# Shaping a nanobody against a SnoaL-like protein

The target is a SnoaL-like domain-containing protein from Bacteroidota: MSAKEIIKKFYDTDLAKDDSVIDMFHEDCVLHWNSSQGFTSLDKNGINHKLQEVREAFTSFNYKLSHLLQDENTVTARHTVYVTTIENPEQEEPLAHFISIWEVKDGKIYKGYEISQLLDDSTDNMTSFSEIKI

The starting binder is a 121-residue nanobody: QVQLVETGGGLVQPGGSLRLSCTASGYINAFDTLNWVRQAPGKGLEWLSGIHLFFGVTYYVDSVKGRFTISRDNAKNTLYLQMNSLQPDDTAVYFCARGRSFRPGTGLDYWGQGTQVTVSS

Computed backbone of the complex, before any changes:
Amino acid sequence: MSAKEIIKKFYDTDLAKDDSVIDMFHEDCVLHWNSSQGFTSLDKNGINHKLQEVREAFTSFNYKLSHLLQDENTVTARHTVYVTTIENPEQEEPLAHFISIWEVKDGKIYKGYEISQLLDDSTDNMTSFSEIKI
Amino acid sequence: QVQLVETGGGLVQPGGSLRLSCTASGYINAFDTLNWVRQAPGKGLEWLSGIHLFFGVTYYVDSVKGRFTISRDNAKNTLYLQMNSLQPDDTAVYFCARGRSFRPGTGLDYWGQGTQVTVSS
């Protein structure tokens, strides 16, 4: 599978429902993530812990890509995450916008570099990523 | 099994300042919120401020914007509320609460016992 196909498969996965997603990650993987809290760096165990938190908090956790671009083993994704919560399982809502850069090694997700913006209720913020361009 | 303990309440003069602390123990999910809520004598609960743990974004009710500041120490799992320019109508029991919804002020399921703040001459 190409790097783009590997990353596409990850983004096609509902992270709230699939407890095997961590197996897509390289043993020596690292995720560098910037948010309003600042910078966080996670290894495979840290990533697995975040995936467990997703499964506990949400009944669905789905990506919607606007862009998925590949240069050799590097894949850039622009996307919005949509969730349903245990408290309100019938209403899907956008959670956050992301730009993510992934490196693939040995058929596994090896490095990630992400920035995120938490969404608010403003119409412009909620819809600004709605275009899908693959 | 989340336990929340508030400290830092007390008696203060009008115009004074206090800093409240809330120490959380037990499991808190990154997608939870931590919140400050108060109850004035004879009144209902009023949500004041919250922080989204995963994204670090802070929220305030309009009546306290500019006077109150929510923050947290990630290493100590401690939430703070810095309260400035306190007035007699800020007199209340102040609660720390965990929200199991990513939206601050909703889904509040674990509460501390509260700390009394009294603003009086």

The binder's CDR1 loop lies along a target helix bearing Glu53 and Glu56. CDR2 meets the target's Trp33, Lys50, Leu95 and Leu118, while CDR3 faces its acidic Glu87, Glu93 and Asp121. Numbering runs sequentially along each chain, without an antibody scheme. Every structure and binding outcome here is computed rather than measured.

Each variant is made from, and compared with, the best design so far, called the template.

## 1. F54E+S101H+T106R

What's the likely effect of F54E+S101H+T106R? A predicted gain in binding, so this becomes the template. Binder Glu54 keeps the phenylalanine's contacts with target Trp33 and Lys50 and adds a salt bridge to that lysine. Binder Ser101 only grazes target Glu87, whereas His101 hydrogen-bonds to target Glu93. The binder's Arg106 brings positive charge near the acidic patch. Better polar matching plausibly helps, though no single mutation can take the credit.

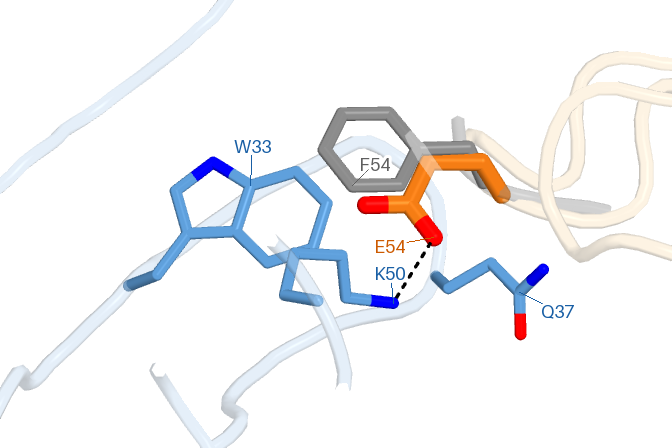
F54E beside target Trp33, Gln37 and Lys50, with the old side chain gray, the new one orange and target residues blue. Each close-up shows one of several predicted models, with close polar atoms joined by dashes; the description keeps to bonds found in a majority of the models.

## 2. N29K+R106Y+G107R

Does N29K+R106Y+G107R make the nanobody bind better? No, it is predicted to bind worse. In the template, binder Asn29 hydrogen-bonds to the backbone of target Glu53, while Arg106 and Gly107 only skim the target. Losing that bond may matter, but the variant cannot be placed reliably, so its contacts are unknown.

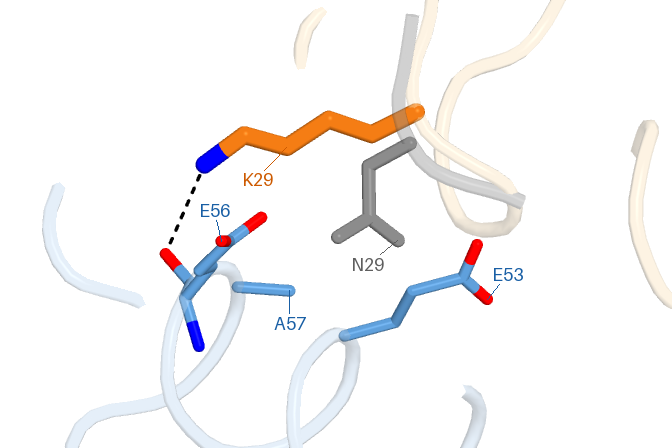
N29K near target Glu53, Glu56 and Ala57.

## 3. R103Y

Does R103Y reduce affinity? Yes, predicted affinity falls. Binder Tyr103 keeps the arginine's hydrogen bond to the backbone of target Pro94, but loses the bond to target Leu119 and the salt bridge to target Asp121. A neutral ring probably suits this acidic neighbourhood less well.

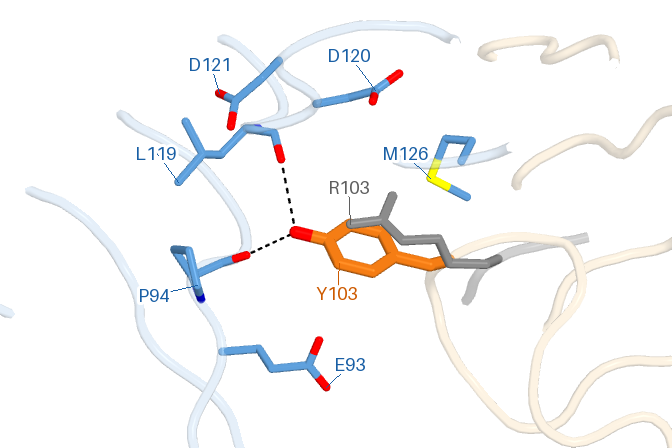
R103Y among target Glu93, Pro94, Leu119 and Asp121.

## 4. L53Y+G56Q+F102E

How should we characterise L53Y+G56Q+F102E? Strongly unfavourable: predicted binding suffers badly, and no dependable binding arrangement emerges. Binder Leu53 and Gly56 only brush target Gln37, but Phe102 rests against target Val83, Thr85, Glu93 and Leu95. Putting a carboxylate beside hydrophobic groups and another acid is a likely culprit, though it is not tested alone.

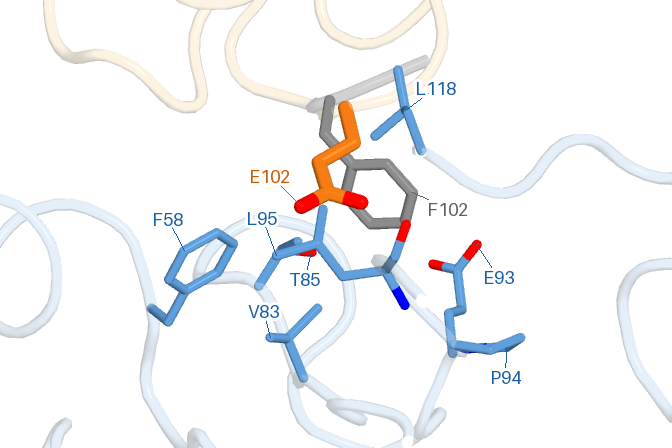
F102E, laid onto the earlier design's pose, with target Val83, Thr85, Glu93 and Leu95.

## 5. Y27W+H101R+F102L

Does Y27W+H101R+F102L weaken or strengthen the grip? It weakens the modelled grip. Binder Trp27 loses the tyrosine's hydrogen bond to target Glu56, and Arg101 trades the histidine's bond to target Glu93 for contact with target Asn88. Binder Leu102 still covers its patch, and Arg100 gains a salt bridge to target Glu87. The lost hydrogen bonds may outweigh such gains.

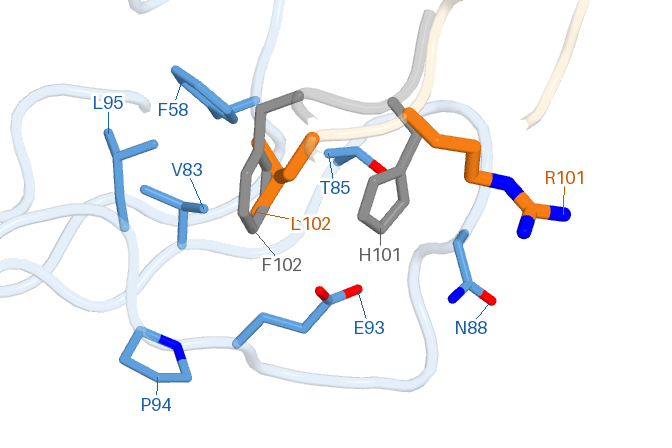
F102L and H101R with target Phe58, Val83, Asn88 and Glu93.

## 6. N29Y

What should we expect from N29Y? A predicted loss in binding. Binder Asn29 nestles against target Glu53 and bonds to its backbone, whereas the tyrosine variant has no trustworthy placement. This lone mutation suggests that the position favors a compact amide.

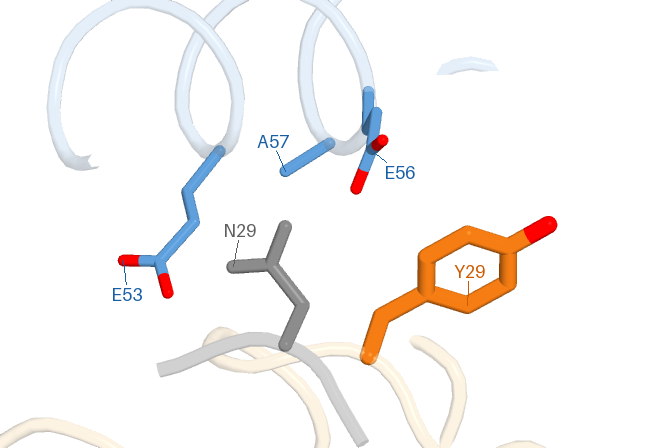
N29Y near target Glu53, Glu56 and Ala57.

## 7. A30L

Does A30L improve binding? No, predicted binding stays about the same, and the template stands. Like alanine, binder Leu30 bonds to target Glu53 through its backbone. It and its neighbours add contacts with that glutamate, but binder Phe31 loses touch with target Lys50, so the changes may cancel.

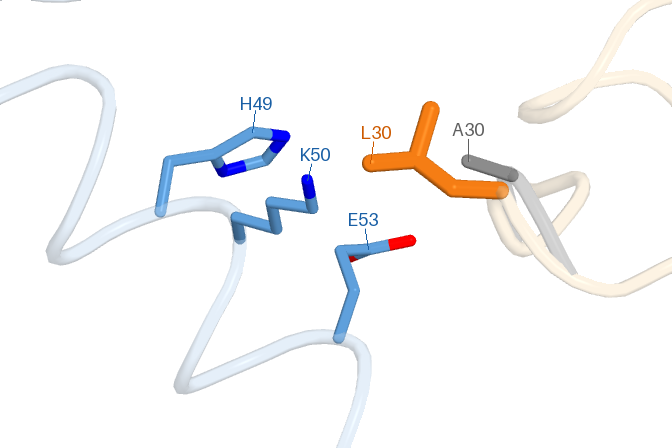
A30L beside target His49, Lys50 and Glu53.

## 8. A30S

Does A30S lower affinity? No, it raises predicted affinity and joins the template. Binder Ser30 retains the backbone bond and adds side-chain hydrogen bonds to target Lys50 and Glu53. A hydroxyl can both donate and accept, which probably serves these charged neighbours better than alanine or leucine can.

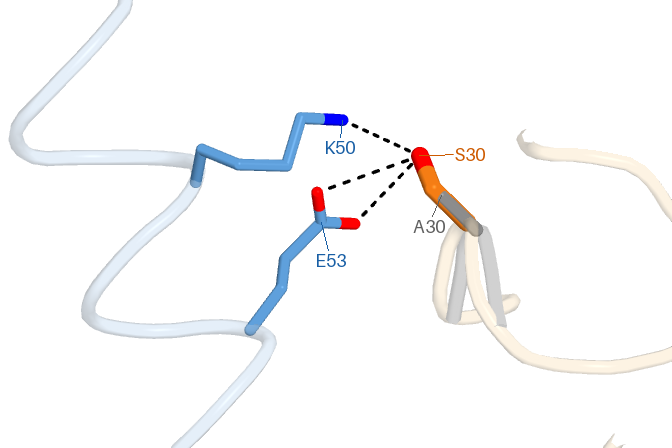
A30S beside target Lys50 and Glu53.

## 9. S30F+F55I+R106Y

How would you describe the effect of S30F+F55I+R106Y? Very unfavourable: computed binding drops sharply. The binder gives up the Ser30 hydroxyl, the Arg106 charge that now pairs with target Glu93, and the Phe55 ring lying against target Trp33, Leu95, Ala96 and Leu118. Any of these could matter, and the variant's position is too uncertain to say which.

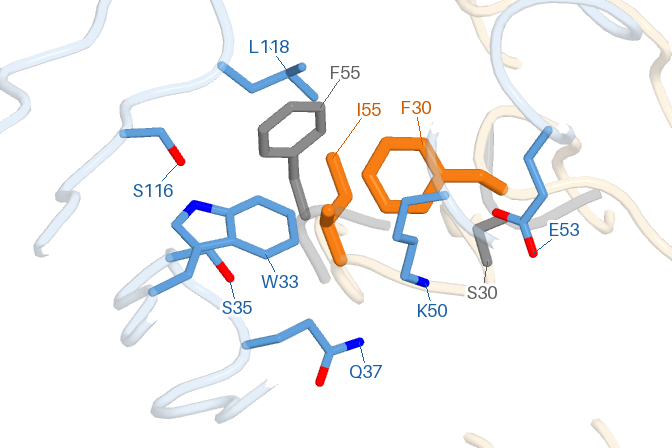
F55I and S30F with target Trp33, Lys50, Glu53 and Leu118.

## 10. F31L+R103Q

Does F31L+R103Q loosen or tighten the hold? It is predicted to loosen it. Binder Leu31 keeps most of the phenylalanine's contacts but misses target Lys50. Binder Gln103 forfeits the arginine's salt bridges to target Glu93 and Asp121. As with R103Y, lost charge may contribute, although the smaller side chain at 31 could too.

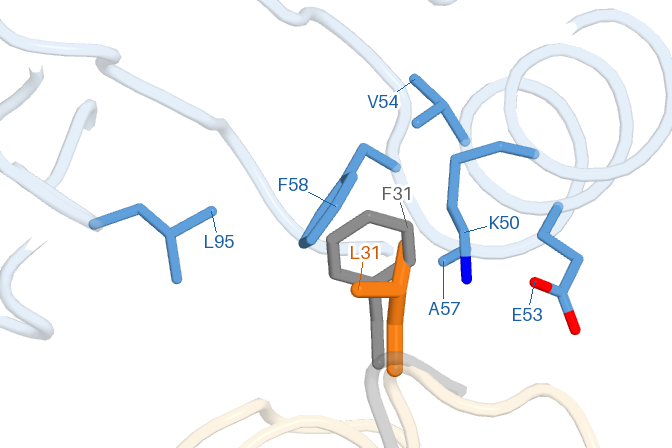
F31L among target Lys50, Glu53, Val54 and Phe58.

## 11. H52D

What is H52D likely to do? It gives a predicted gain in binding and is carried forward. Histidine and aspartate both touch target Leu118, so direct contacts do not explain the result. Nearby, binder Phe55 gains a backbone hydrogen bond to target Ser35 and contacts with target Phe98 and Ser116, suggesting that CDR2 seats better.

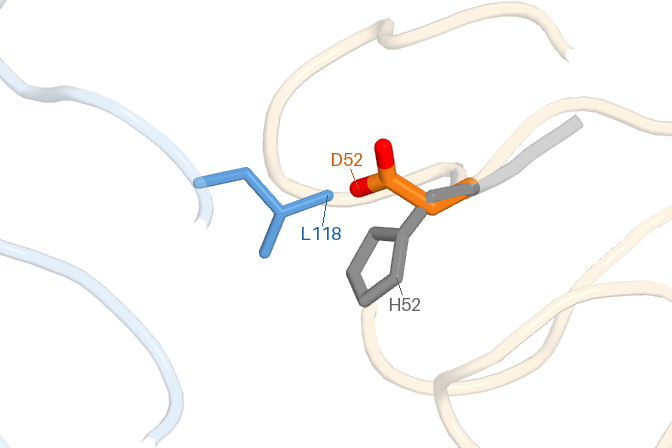
H52D beside target Leu118.

## 12. F31Y+E54Y

Does F31Y+E54Y give better binding? No, modelled binding is worse. Binder Tyr31 loses the phenylalanine's contacts with target Lys50 and Glu53. Binder Tyr54 still meets target Trp33 and Gln37 but lacks the glutamate's salt bridge to target Lys50. Letting go of that lysine may be the cost, along with contacts lost elsewhere in CDR2.

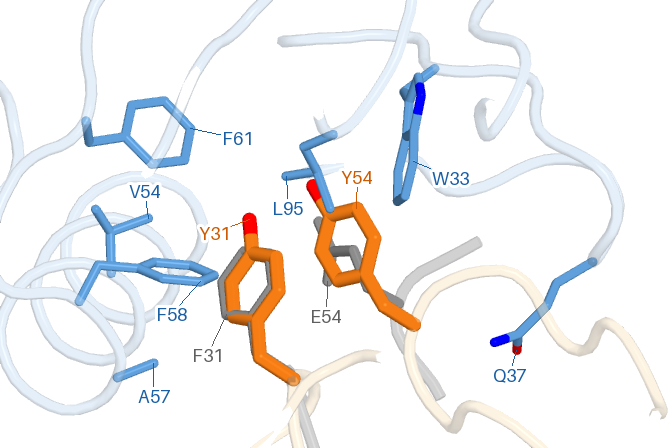
F31Y+E54Y with target Trp33, Gln37, Val54 and Phe58.

## 13. F31Q+V57A+H101N

Does F31Q+V57A+H101N cost affinity? Yes, the predicted loss is large, with no credible placement on the target. In the template, binder Phe31 leans on the target helix, Val57 touches target Leu118, and His101 bonds to target Glu93. Stripping hydrophobic surface while altering a hydrogen-bonding partner may remove too much support.

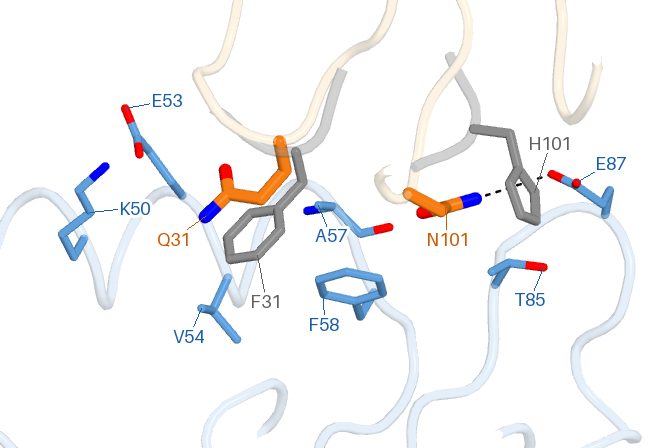
F31Q and H101N with target Val54, Phe58, Thr85 and Glu87.

## 14. D32Y+G107N

How should we judge D32Y+G107N? Favourable: predicted binding improves, and both mutations enter the template. Neither original residue has a lasting contact with the target. Now binder Tyr32 takes over target Ala57 from binder Phe31, Asn107 meets target Glu87, and Tyr27 gains a hydrogen bond to target Glu53. Recruiting idle positions plausibly broadens the interface.

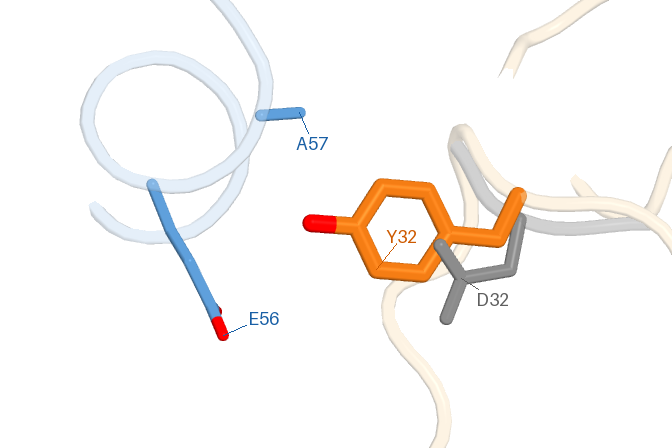
D32Y beside target Glu56 and Ala57.

## 15. N29R+H101T

Would N29R+H101T weaken or strengthen the grip? It greatly weakens the predicted grip, so the template stays. Binder Arg29 forms a salt bridge with target Glu56 but loses the asparagine's bond to the backbone of target Glu53. Binder Thr101 drops the histidine's bond to target Glu93, and binder Arg106 loses its salt bridge there too. The new charge pair apparently cannot repay these losses.

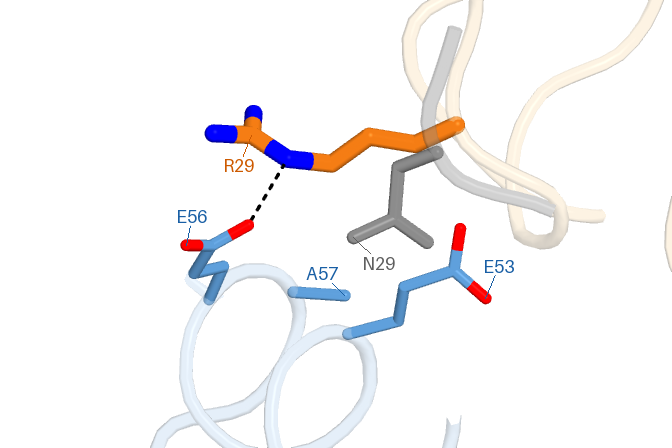
N29R near target Glu53, Glu56 and Ala57.

## What this target wants

The best design carries A30S+D32Y+H52D+F54E+S101H+T106R+G107N and is predicted to bind far better than the start, with a confidently modelled interface: QVQLVETGGGLVQPGGSLRLSCTASGYINSFYTLNWVRQAPGKGLEWLSGIDLEFGVTYYVDSVKGRFTISRDNAKNTLYLQMNSLQPDDTAVYFCARGRHFRPGRNLDYWGQGTQVTVSS

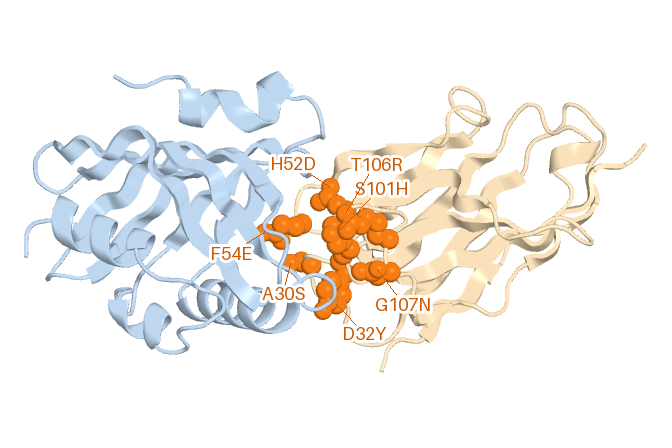
The final complex, with the target pale blue, the binder pale orange and side chains that differ from the start as orange spheres.

Along the target helix, the predictions favor hydrogen-bonding binder residues: Tyr27, the compact Asn29 and the small Ser30. For the target's hydrophobic patches, they favor the binder's Phe31, Phe55 and Phe102, with Tyr32 and Val57 alongside.

They also favor acidic residues in CDR2, where Glu54 pairs with target Lys50 and Asp52 seems to help indirectly. CDR3 does best with basic and polar side chains, with Arg100, His101, Arg103, Arg106 and Asn107 facing the target's acidic side.

On the binder, single mutations argue against tyrosine at 29 or 103, and leucine at 30 brings no predicted benefit. Combined mutations caution, less decisively, against long basic residues at 29, replacing Phe31, Phe55 or His101, and placing an acid at 102.